# Redesigning an antibody Fv against YgiN

The target was the quinol monooxygenase YgiN from Bacteroidota, possibly represented here by a single domain. The binding site spanned helical surfaces, a loop and neighbouring strands. All structures and outcomes below were predicted by computation, and none came from a binding experiment.

Target sequence: MIVYLTAVVKSKPGKSELLKSLLFELVSHSIKENACLQYELHQSSDDENVFIFHEEWASTEGLALHNSQPHLKAFVEKSAGILDGGFNIYKTNKIS

Starting Fv: VH: QVQLVQSGAEVKKPGASVKVSCKAFGYNSLNYHTHWVRQAPGQGLEWVGWIFLLLGTTNYAQKFQGRVTMTRDTSISTAYMELSRLRSDDTAVYYCARKVLRVGGERRREYWGQGTMVTVSS VL: DIQMTQSPSSVSASVGDRVTIACRASQSVYISLNWYQQRPGKAPQLLIYAASLLQSGVPSRFSGSGSGTDFTLTINSLQPEDFATYYCQQNYGDTYTFGGGTKLEIK

Computed backbone of the complex, before any changes:
């Protein structure tokens, strides 16, 4: 069953370009994963520090493998000093 | 429709270089990798490397490190593979390929170019 | 680079037969294993991704199984159009690797 996921991440003021570059690297690795069905990154038009992922994963097992990947761990480590909070992650069901 | 079109066949002498192009049609996103895979006559498939078009970042099979360079021109949606110091065992068909996560309502499409024959002979 | 070993290197079978092809990785690739079909003179086509998921448009007589290091492609009720060479391919590591291929010949 497909897992639909929205993740919101925000940079500290002045750090949006650094976060964007780290997020592009994350996109590069994530879209190669077999279970990745969609992995779109959007930047808020109202607040340059806000970034939103729209993700689809082929299964809960596939999402679990993604969360354990070295590239995700590397992103967490590299971004630790530039995030305003953490990822806000919403697992959802498609209702329309 | 998404289509990958490669440059034409090449004949080269040992020691030369070859540059093969792969132009994408029908898909404007740069969020994809172009993979290069070769196949010598009568032999199996061999992965050469990939380039991520948005960033221009690359990764190569260990066998090709130091001899292959992959580049791209995002303005014309084209990826390139250059192989240097050619030798006779580089004779192969070279394919480009990419995965597109979503085209319309369909997920996980893979597209392959038609192949480029590179012949290395003295 | 992760080594991929396929067996057998070739197999002869009749239409209607069940054929099994094995693939072994030199280290765990979890479920990051694909199967490709290549007909003579054509580019490869993806059949199976994530070890067991059928690519859109692939007939249900194809199935994949396995995880970790050992994987199997099965073709049930072999058809004339299944005459081709089959490759496994890992995409877990930083570099990708194909198996040596299995040529399927129809008796």
């Amino acid at each position: 069953m497909i897992v639909y996921l929205t993740a919101v991440v925000k940079s500290k003021p002045g750090k949006s370009e650094l976060l964007k570059s780290l997020l592009f690297e994350l996109v590069s690795h994530s879209i190669k994963e077999n279970a990745c069905l969609q992995y779109e990154l959007h930047q808020s038009s109202d607040d340059e520090n806000v970034f939103i992922f729209h993700e689809e994963w082929a299964s809960t097992e596939g999402l679990a493998l993604h969360n354990s990947q070295p590239h995700l761990k590397a992103f967490v480590e590299k971004s630790a000093g530039i995030l305003d909070g953490g990822f806000n992650i919403y697992k959802t069901n498609k209702i329309s | 429709q998404v289509q990958l079109v490669q440059s034409g066949a090449e004949v080269k002498k040992p020691g030369a270089s070859v540059k093969v192009s792969c132009k994408a049609f029908g898909y404007n996103s740069l969020n994809y990798h172009t993979h290069w895979v070769r196949q010598a006559p009568g032999q199996g498939l061999e992965w050469v490397g990939w380039i991520f078009l948005l960033l221009g970042t690359t990764n190569y099979a260990q066998k090709f490190q130091g001899r292959v360079t992959m580049t791209r021109d995002t303005s014309i949606s084209t990826a390139y593979m250059e192989l240097s110091r050619l030798r006779s065992d580089d004779t192969a068909v070279y394919y480009c390929a990419r995965k597109v996560l979503r085209v319309g309502g369909e997920r996980r499409r893979e597209y392959w170019g038609q192949g480029t024959m590179v012949t290395v002979s003295s | 680079d992760i080594q991929m070993t396929q067996s057998p290197s070739s197999v002869s079978a009749s239409v209607g037969d069940r054929v099994t092809i094995a693939c072994r990785a030199s280290q765990s690739v979890y479920i990051s294993l694909n199967w490709y079909q290549q007909r003579p003179g054509k580019a490869p086509q993806l059949l199976i991704y994530a070890a067991s998921l059928l690519q859109s448009g692939v007939p249900s007589r194809f199935s994949g199984s396995g995880s970790g290091t050992d994987f199997t492609l099965t073709i049930n009720s072999l058809q004339p159009e299944d005459f081709a060479t089959y490759y496994c391919q890992q995409n877990y590591g930083d570099t990708y690797t194909f198996g040596g291929g299995t040529k399927l010949e129809i008796k």

Numbering is sequential along each chain. Binder residues carry HC (heavy chain) or LC (light chain), and unprefixed residues belong to the target.

At the start, CDR-H1 and CDR-H2 lay against the helix bearing Phe24, Ser28 and Lys32. CDR-H3 covered Cys36 to Gln38 and reached Glu56, while the LC contacted Asn34 and Leu65. Each step applied script-chosen replacements to the best design so far, the incumbent.

## Step 1: HC leucine 101 to asparagine, HC arginine 108 to proline

HC Leu101 rested against Ile31, Cys36, Leu37 and Gln38. HC Arg108 touched Asn34 and Leu37 and hydrogen-bonded to the Asn34 backbone. The variant underperformed badly in silico and was dropped. No reliable pose emerged, although proline, which restricts the backbone, may have distorted CDR-H3.

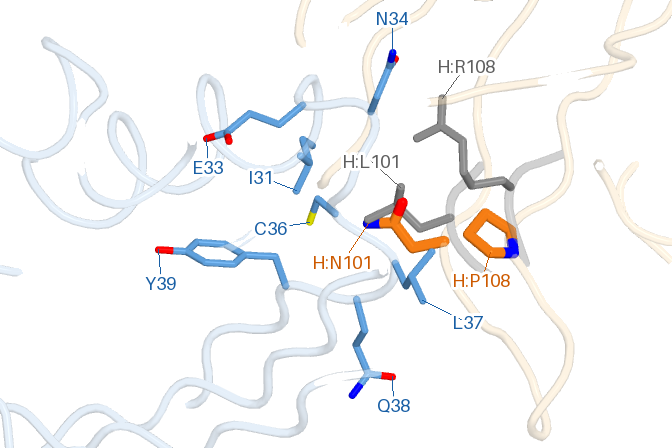
HC leucine 101 to asparagine and HC arginine 108 to proline near Ile31, Asn34 and Leu37, with old side chains gray, new ones orange and target residues blue. These views use one predicted model apiece and draw its polar contacts as dashes; the description keeps to bonds found in a majority of the models.

## Step 2: HC arginine 108 to glutamine, LC asparagine 34 to threonine

Both original residues hydrogen-bonded to the target's Asn34. The modelled interface held about level, so the starting design stayed. LC Thr34 kept its bond, whereas HC Gln108 had no lasting contact. A new bond from the LC Ala50 backbone to Asn34 perhaps helped offset this and other losses.

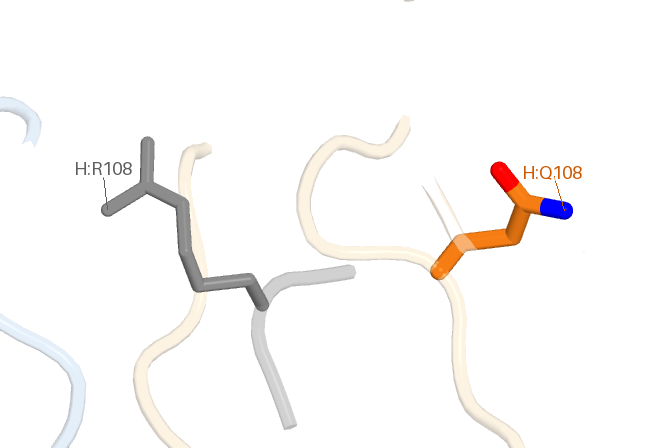
HC arginine 108 to glutamine, with the old binder overlaid on the new pose and no target residue near enough to draw.

## Step 3: HC arginine 107 to leucine, LC tyrosine 92 to leucine

HC Arg107 lay against Leu37 and formed a salt bridge with Glu56, while LC Tyr92 grazed Gln69. This pair outperformed the incumbent in silico and was carried forward.

Neither leucine made a firm contact. However, HC Lys99 gained a hydrogen bond to the Cys36 backbone, HC Arg102 paired backbone to backbone with Leu37, and LC Ile31 met Glu61. CDR-H3 may have settled into a better position, outweighing the lost salt bridge and lost bonds to Gln38 and the Asn34 backbone.

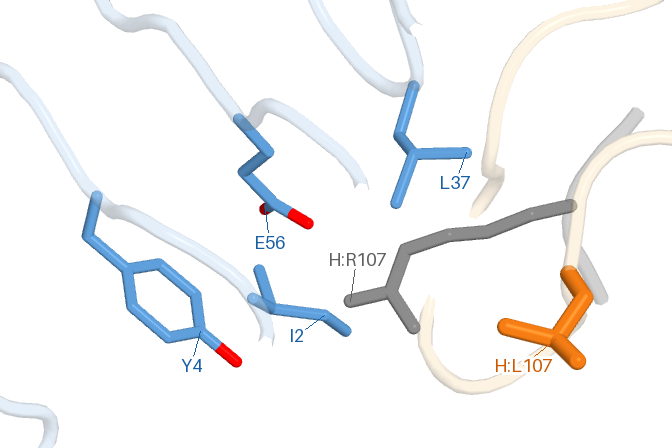
HC arginine 107 to leucine, with Ile2, Tyr4, Leu37 and Glu56.

## Step 4: HC leucine 101, HC arginine 108 and LC leucine 53, each to asparagine

Both HC residues leaned on Leu37, and LC Leu53 brushed Ala58. The modelled interface deteriorated, leaving the incumbent in place. HC Asn101 touched Leu37 and bonded to the Cys36 backbone, but HC Asn108 made only glancing contact and HC Arg102 lost its backbone pairing. Changing both HC positions may have unsettled the loop.

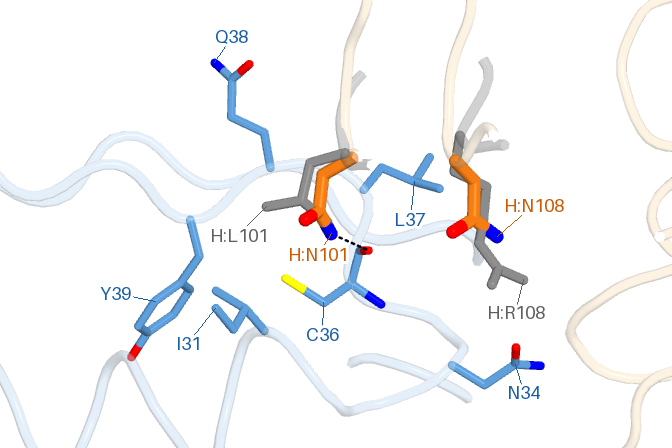
HC leucine 101 and HC arginine 108 to asparagine, beside Asn34, Cys36 and Leu37.

## Step 5: HC leucine 101 and HC arginine 108 to asparagine

The same neighbours of Leu37 were replaced, with LC Leu53 retained. Again the variant underperformed in silico and was discarded. Both asparagines reached Leu37, yet the backbone bonds from HC Arg102 to Leu37 and from LC Ala50 to Asn34 disappeared. The HC pair was therefore enough to cause a setback without the LC replacement.

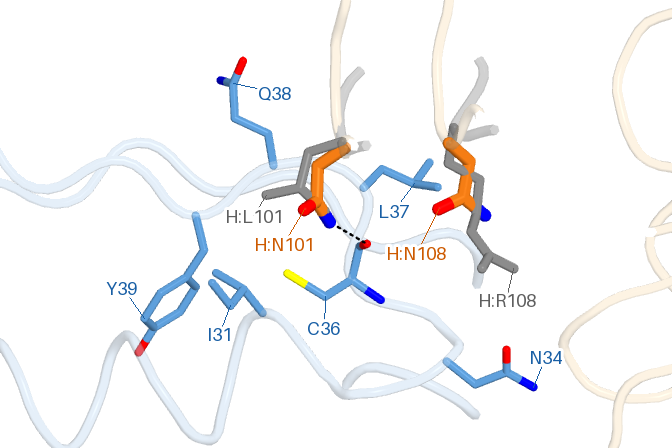
HC leucine 101 and HC arginine 108 to asparagine, with Cys36, Leu37 and Gln38.

## Step 6: HC leucine 101 and HC arginine 108 to asparagine, LC threonine 95 to valine

The pair beside Leu37 was changed along with LC Thr95, which had no stable target contact. The modelled interface deteriorated, and the incumbent stood. Both asparagines only skimmed the target, LC Val95 stayed clear, and LC Ile31 left Glu61. Valine apparently did not compensate for the HC pair.

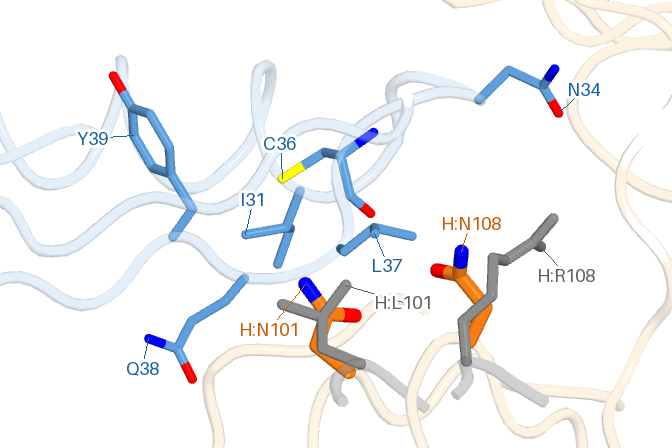
HC leucine 101 and HC arginine 108 to asparagine, near Ile31, Asn34 and Leu37.

## Step 7: HC asparagine 28 to threonine, LC tyrosine 30 to serine

HC Asn28 had no persistent contact, while LC Tyr30 rested on Leu65. Performance in silico was essentially unchanged, and neither replacement was kept. Serine still reached Leu65, suggesting that this contact needed no aromatic ring. Elsewhere, LC gains at Leu37 and Ala58 accompanied HC losses at Phe24 and Ser28.

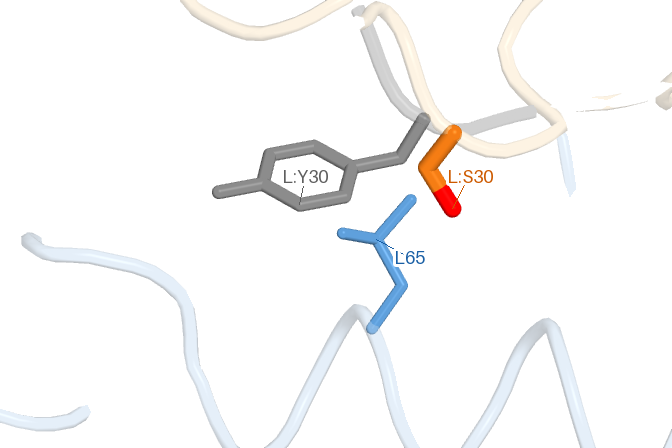
LC tyrosine 30 to serine, beside Leu65.

## Step 8: HC leucine 101 and LC leucine 53 to asparagine

HC Leu101 covered Ile31 and Cys36 to Gln38, whereas LC Leu53 scarcely reached Ala58. The variant roughly matched the incumbent in silico without displacing it. HC Asn101 retained only Leu37, and the LC gained contacts with Lys32, Ala35 and Leu37. Asparagine thus seemed tolerable at HC position 101 when HC Arg108 remained.

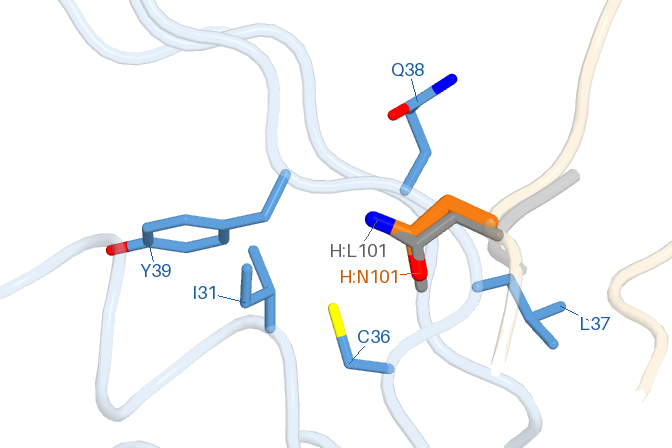
HC leucine 101 to asparagine, with Ile31 and Cys36 to Tyr39.

## Step 9: LC serine 32 to aspartate, LC glycine 93 to arginine

LC Ser32 lightly touched Asn34 and Leu65, and LC Gly93 brushed Lys32 and Gln69. The modelled interface deteriorated, so both original residues stayed. The new side chains made only marginal contact, while hydrogen bonds from HC His33 to Ser28 and from LC Ala50 to Asn34 were lost. Added bulk and charge without firm partners may have disturbed the fit.

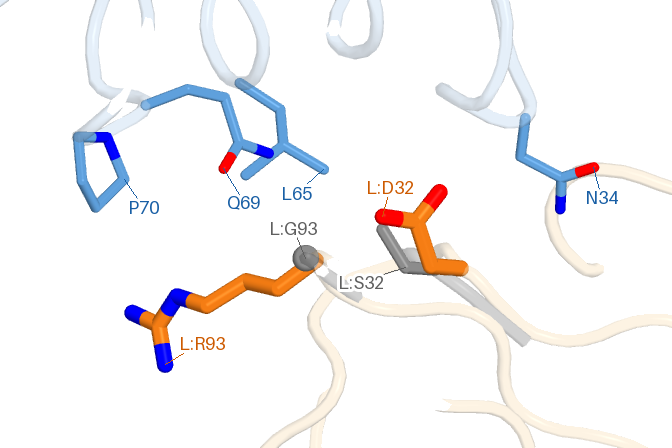
LC serine 32 to aspartate and LC glycine 93 to arginine, near Asn34, Leu65, Gln69 and Pro70.

## Step 10: HC threonine 57 to valine, HC leucine 101 to glycine, LC leucine 53 to tyrosine

HC Thr57 grazed Ser28, HC Leu101 covered the Leu37 patch, and LC Leu53 skimmed Ala58. In silico this combination underperformed severely and was rejected. With no dependable pose, contacts could not explain the result. Glycine lacks a side chain and adds flexibility, so it may have loosened CDR-H3, but its effect was not isolated.

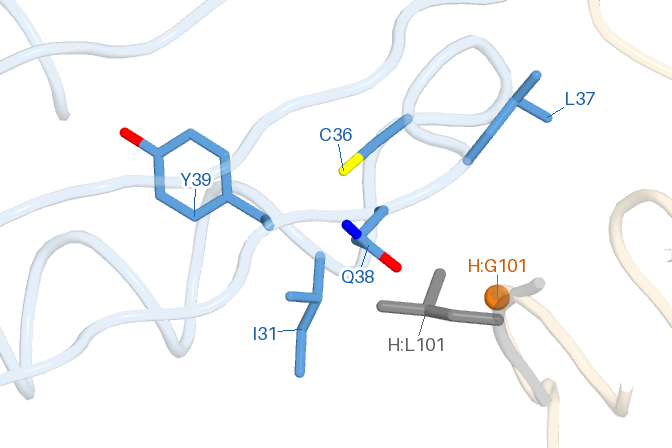
HC leucine 101 to glycine, with Ile31, Cys36, Leu37 and Gln38.

## Step 11: HC leucine 30 and HC asparagine 31 to threonine

In CDR-H1, HC Leu30 had no lasting contact and HC Asn31 just reached Val27 and Ile31. The modelled interface improved, and both threonines entered the incumbent. Their contacts resembled those of the old residues. HC Leu55 gained contact with Glu25, while LC Ala50 lost its bond to Asn34. These shifts did not clearly explain the gain.

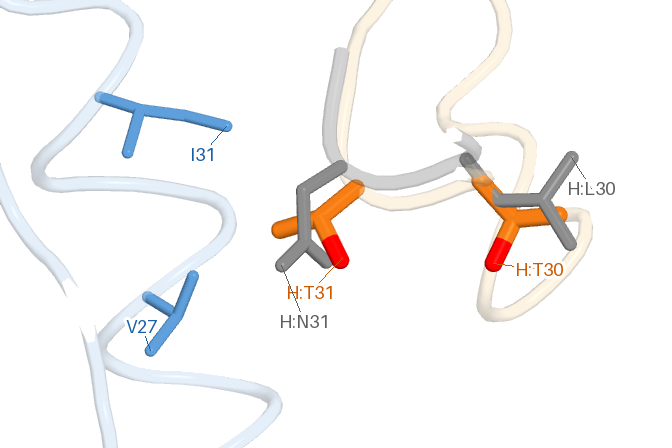
HC leucine 30 and HC asparagine 31 to threonine, near Val27 and Ile31.

## Step 12: HC valine 103 to glutamine, HC arginine 108 to asparagine

HC Val103 had no regular target partner, and HC Arg108 lay on Leu37. Little changed in silico, so the incumbent remained. HC Gln103 stayed unengaged, and HC Asn108 only brushed Asn34, Cys36 and Leu37. Losing this arginine seemed tolerable with HC Leu101 present, suggesting that the setbacks in steps 4 to 6 came from changing both.

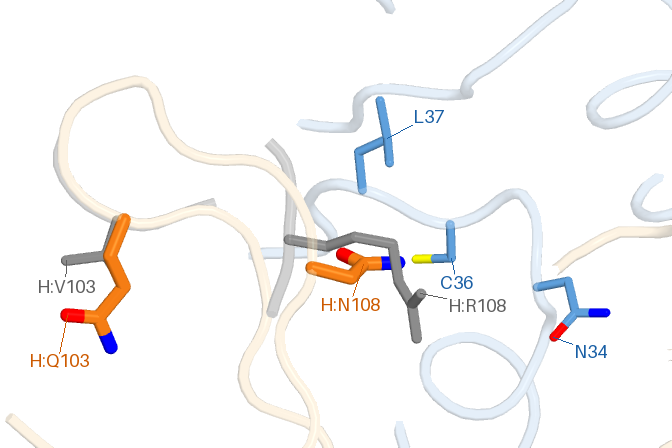
HC valine 103 to glutamine and HC arginine 108 to asparagine, with Asn34, Cys36 and Leu37.

## Step 13: HC leucine 101 to asparagine, HC glycine 105 to aspartate, LC tyrosine 30 to serine

HC Leu101 contacted Ile31 and Cys36 to Gln38, HC Gly105 had no stable contact, and LC Tyr30 met Leu65. The variant outperformed the incumbent in silico and succeeded it.

HC Asn101 lay against Leu37 and Gln38, and LC Ser30 kept Leu65. The leucines from step 3 now engaged, HC Leu107 with Ile2 and LC Leu92 with Leu65. HC Asp105 found no steady partner but may have shaped the loop. No single replacement could be credited.

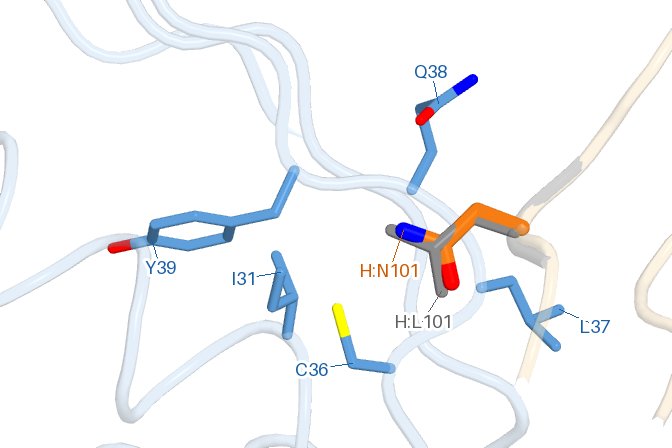
HC leucine 101 to asparagine, beside Ile31, Leu37 and Gln38.

## Step 14: HC histidine 33 to tryptophan, HC leucine 55 to phenylalanine

HC His33 hydrogen-bonded to the side chain and backbone of Ser28 and touched Ile31 and Lys32. HC Leu55 rested on Phe24. The modelled interface deteriorated sharply, and the pair was dropped. Tryptophan lost Ile31 and the Ser28 side-chain bond, HC Phe55 moved to Ser28, and HC Leu54 also left Phe24. The larger rings probably fitted this helix poorly.

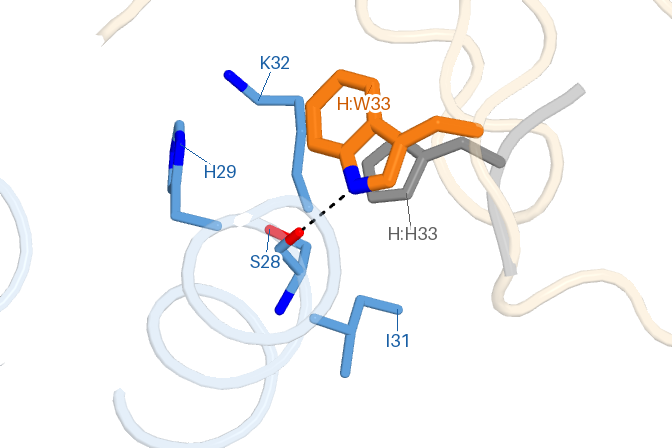
HC histidine 33 to tryptophan, with Ser28, His29, Ile31 and Lys32.

## Step 15: HC phenylalanine 52 to tryptophan, HC arginine 102 to threonine

HC Phe52 sat against Ser28 and Ile31. HC Arg102 paired with the Leu37 backbone and formed a salt bridge with Glu56. The variant greatly underperformed in silico, and the incumbent stayed. No trustworthy pose was obtained. Crowding by tryptophan and loss of the positive charge facing Glu56 were both plausible causes.

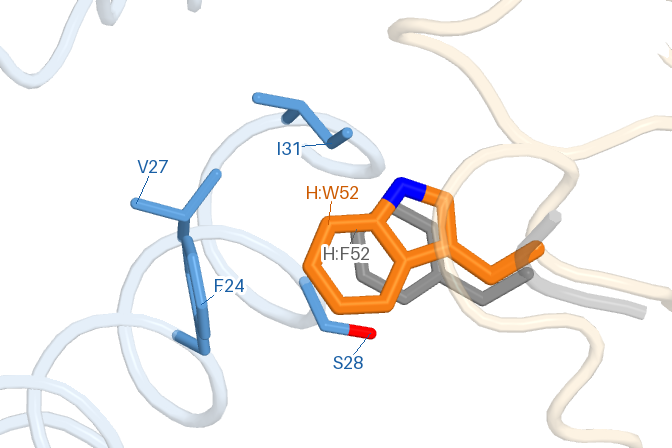
HC phenylalanine 52 to tryptophan, near Phe24, Val27, Ser28 and Ile31.

## Step 16: HC leucine 54 to valine, HC arginine 102 to histidine

HC Leu54 touched Phe24, while HC Arg102 engaged Leu37 and Glu56. A large deterioration of the modelled interface ruled this pair out. Valine kept Phe24, but histidine merely grazed Leu37 and Gln38, and HC Lys99 lost its bonds to the Glu33 and Cys36 backbones. Shorter and mostly neutral, histidine probably could not anchor the loop, although valine may also have contributed.

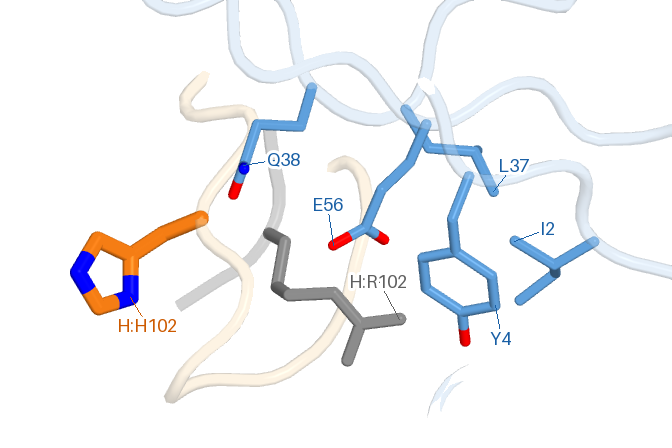
HC arginine 102 to histidine, with Leu37, Gln38 and Glu56.

## Step 17: HC phenylalanine 52 to glutamine, LC isoleucine 31 to histidine

HC Phe52 covered Ser28 and Ile31, and LC Ile31 leaned on Glu61. The variant underperformed by a wide margin in silico and was set aside. Its pose was too uncertain to interpret. Either more polar side chain might have been a poor substitute for the original nonpolar surface.

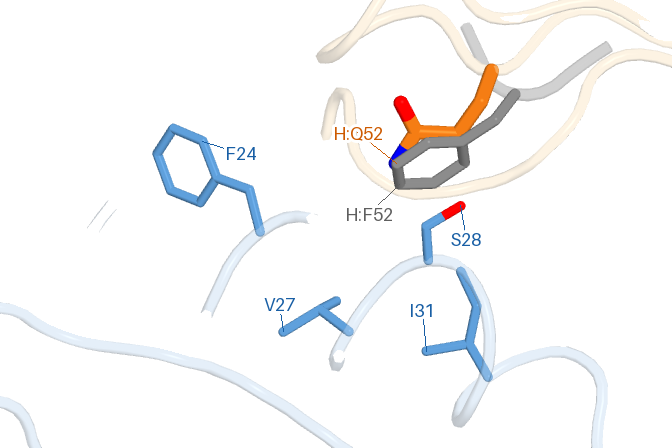
HC phenylalanine 52 to glutamine, beside Phe24, Val27, Ser28 and Ile31.

## Step 18: HC threonine 31 to asparagine, HC asparagine 101 to leucine

These replacements restored starting residues. HC Thr31 had brushed Val27 and Ile31, and HC Asn101 had contacted Leu37 and Gln38. The modelled interface deteriorated, so the incumbent was retained. Leucine regained Ile31 and Cys36, but HC Leu107 lost Ile2. Broader local packing may have come at a cost elsewhere in the loop, though the CDR-H1 reversal could equally have been responsible.

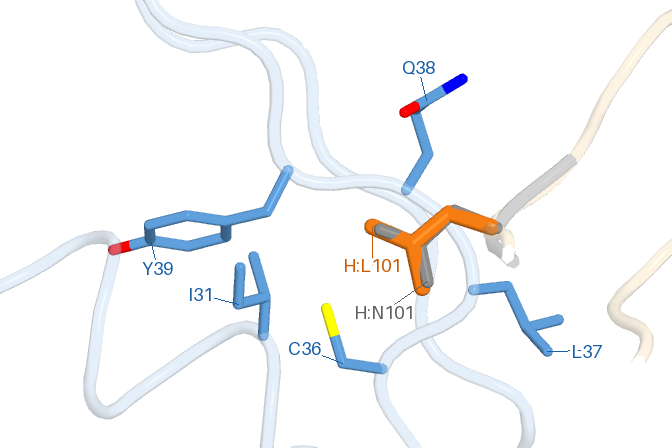
HC asparagine 101 to leucine, with Ile31 and Cys36 to Tyr39.

## The resulting design

The step 13 design was best overall and far outperformed the start in silico, with moderate confidence in its predicted interface. It carried HC Thr30, HC Thr31, HC Asn101, HC Asp105, HC Leu107, LC Ser30 and LC Leu92.

Final Fv: VH: QVQLVQSGAEVKKPGASVKVSCKAFGYNSTTYHTHWVRQAPGQGLEWVGWIFLLLGTTNYAQKFQGRVTMTRDTSISTAYMELSRLRSDDTAVYYCARKVNRVGDELRREYWGQGTMVTVSS VL: DIQMTQSPSSVSASVGDRVTIACRASQSVSISLNWYQQRPGKAPQLLIYAASLLQSGVPSRFSGSGSGTDFTLTINSLQPEDFATYYCQQNLGDTYTFGGGTKLEIK

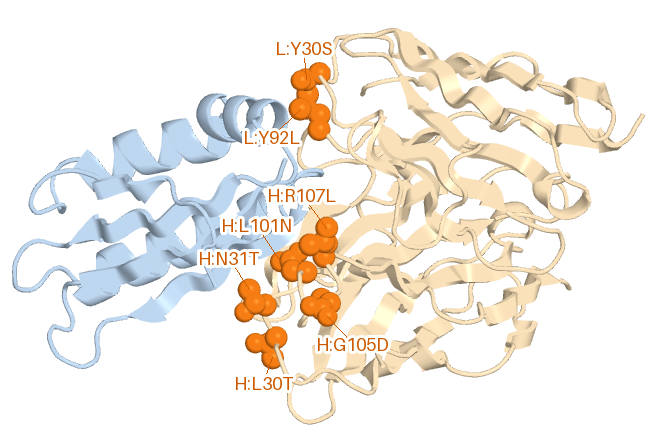
The final complex, with the target pale blue, the binder pale orange and side chains that differ from the start as orange spheres.

## What the predictions favored

Along the helix from Phe24 to Lys32, the predictions favored hydrogen bonding by HC His33, aromatic packing by HC Trp50 and HC Phe52, and aliphatic contact from HC Leu54 and HC Leu55. In CDR-H3 they favored long, positive side chains: HC Lys99 for the target backbone and HC Arg102 for Glu56. Leu37 was best met by HC Asn101 together with HC Arg108, with nonpolar HC Leu107 reaching Ile2.

The favored LC offered polar partners, LC Asn34 and LC Asn91 for the target's Asn34 and LC Asp94 for His29 and Lys32. Small LC Ser30 and aliphatic LC Leu92 sufficed at Leu65, and LC Ile31 lay against Glu61. HC Trp50, HC Lys99, LC Asn91 and LC Asp94 were never varied, so their roles rested on modelled contacts alone.

The predictions argued against larger rings facing the helix, replacing HC Phe52 or HC Arg102, glycine at HC position 101, proline at HC position 108, changing the starting residues at both of those positions together, and adding charges at LC positions 32 and 93. Because replacements always came in groups, these cautions applied most firmly to the combinations tried.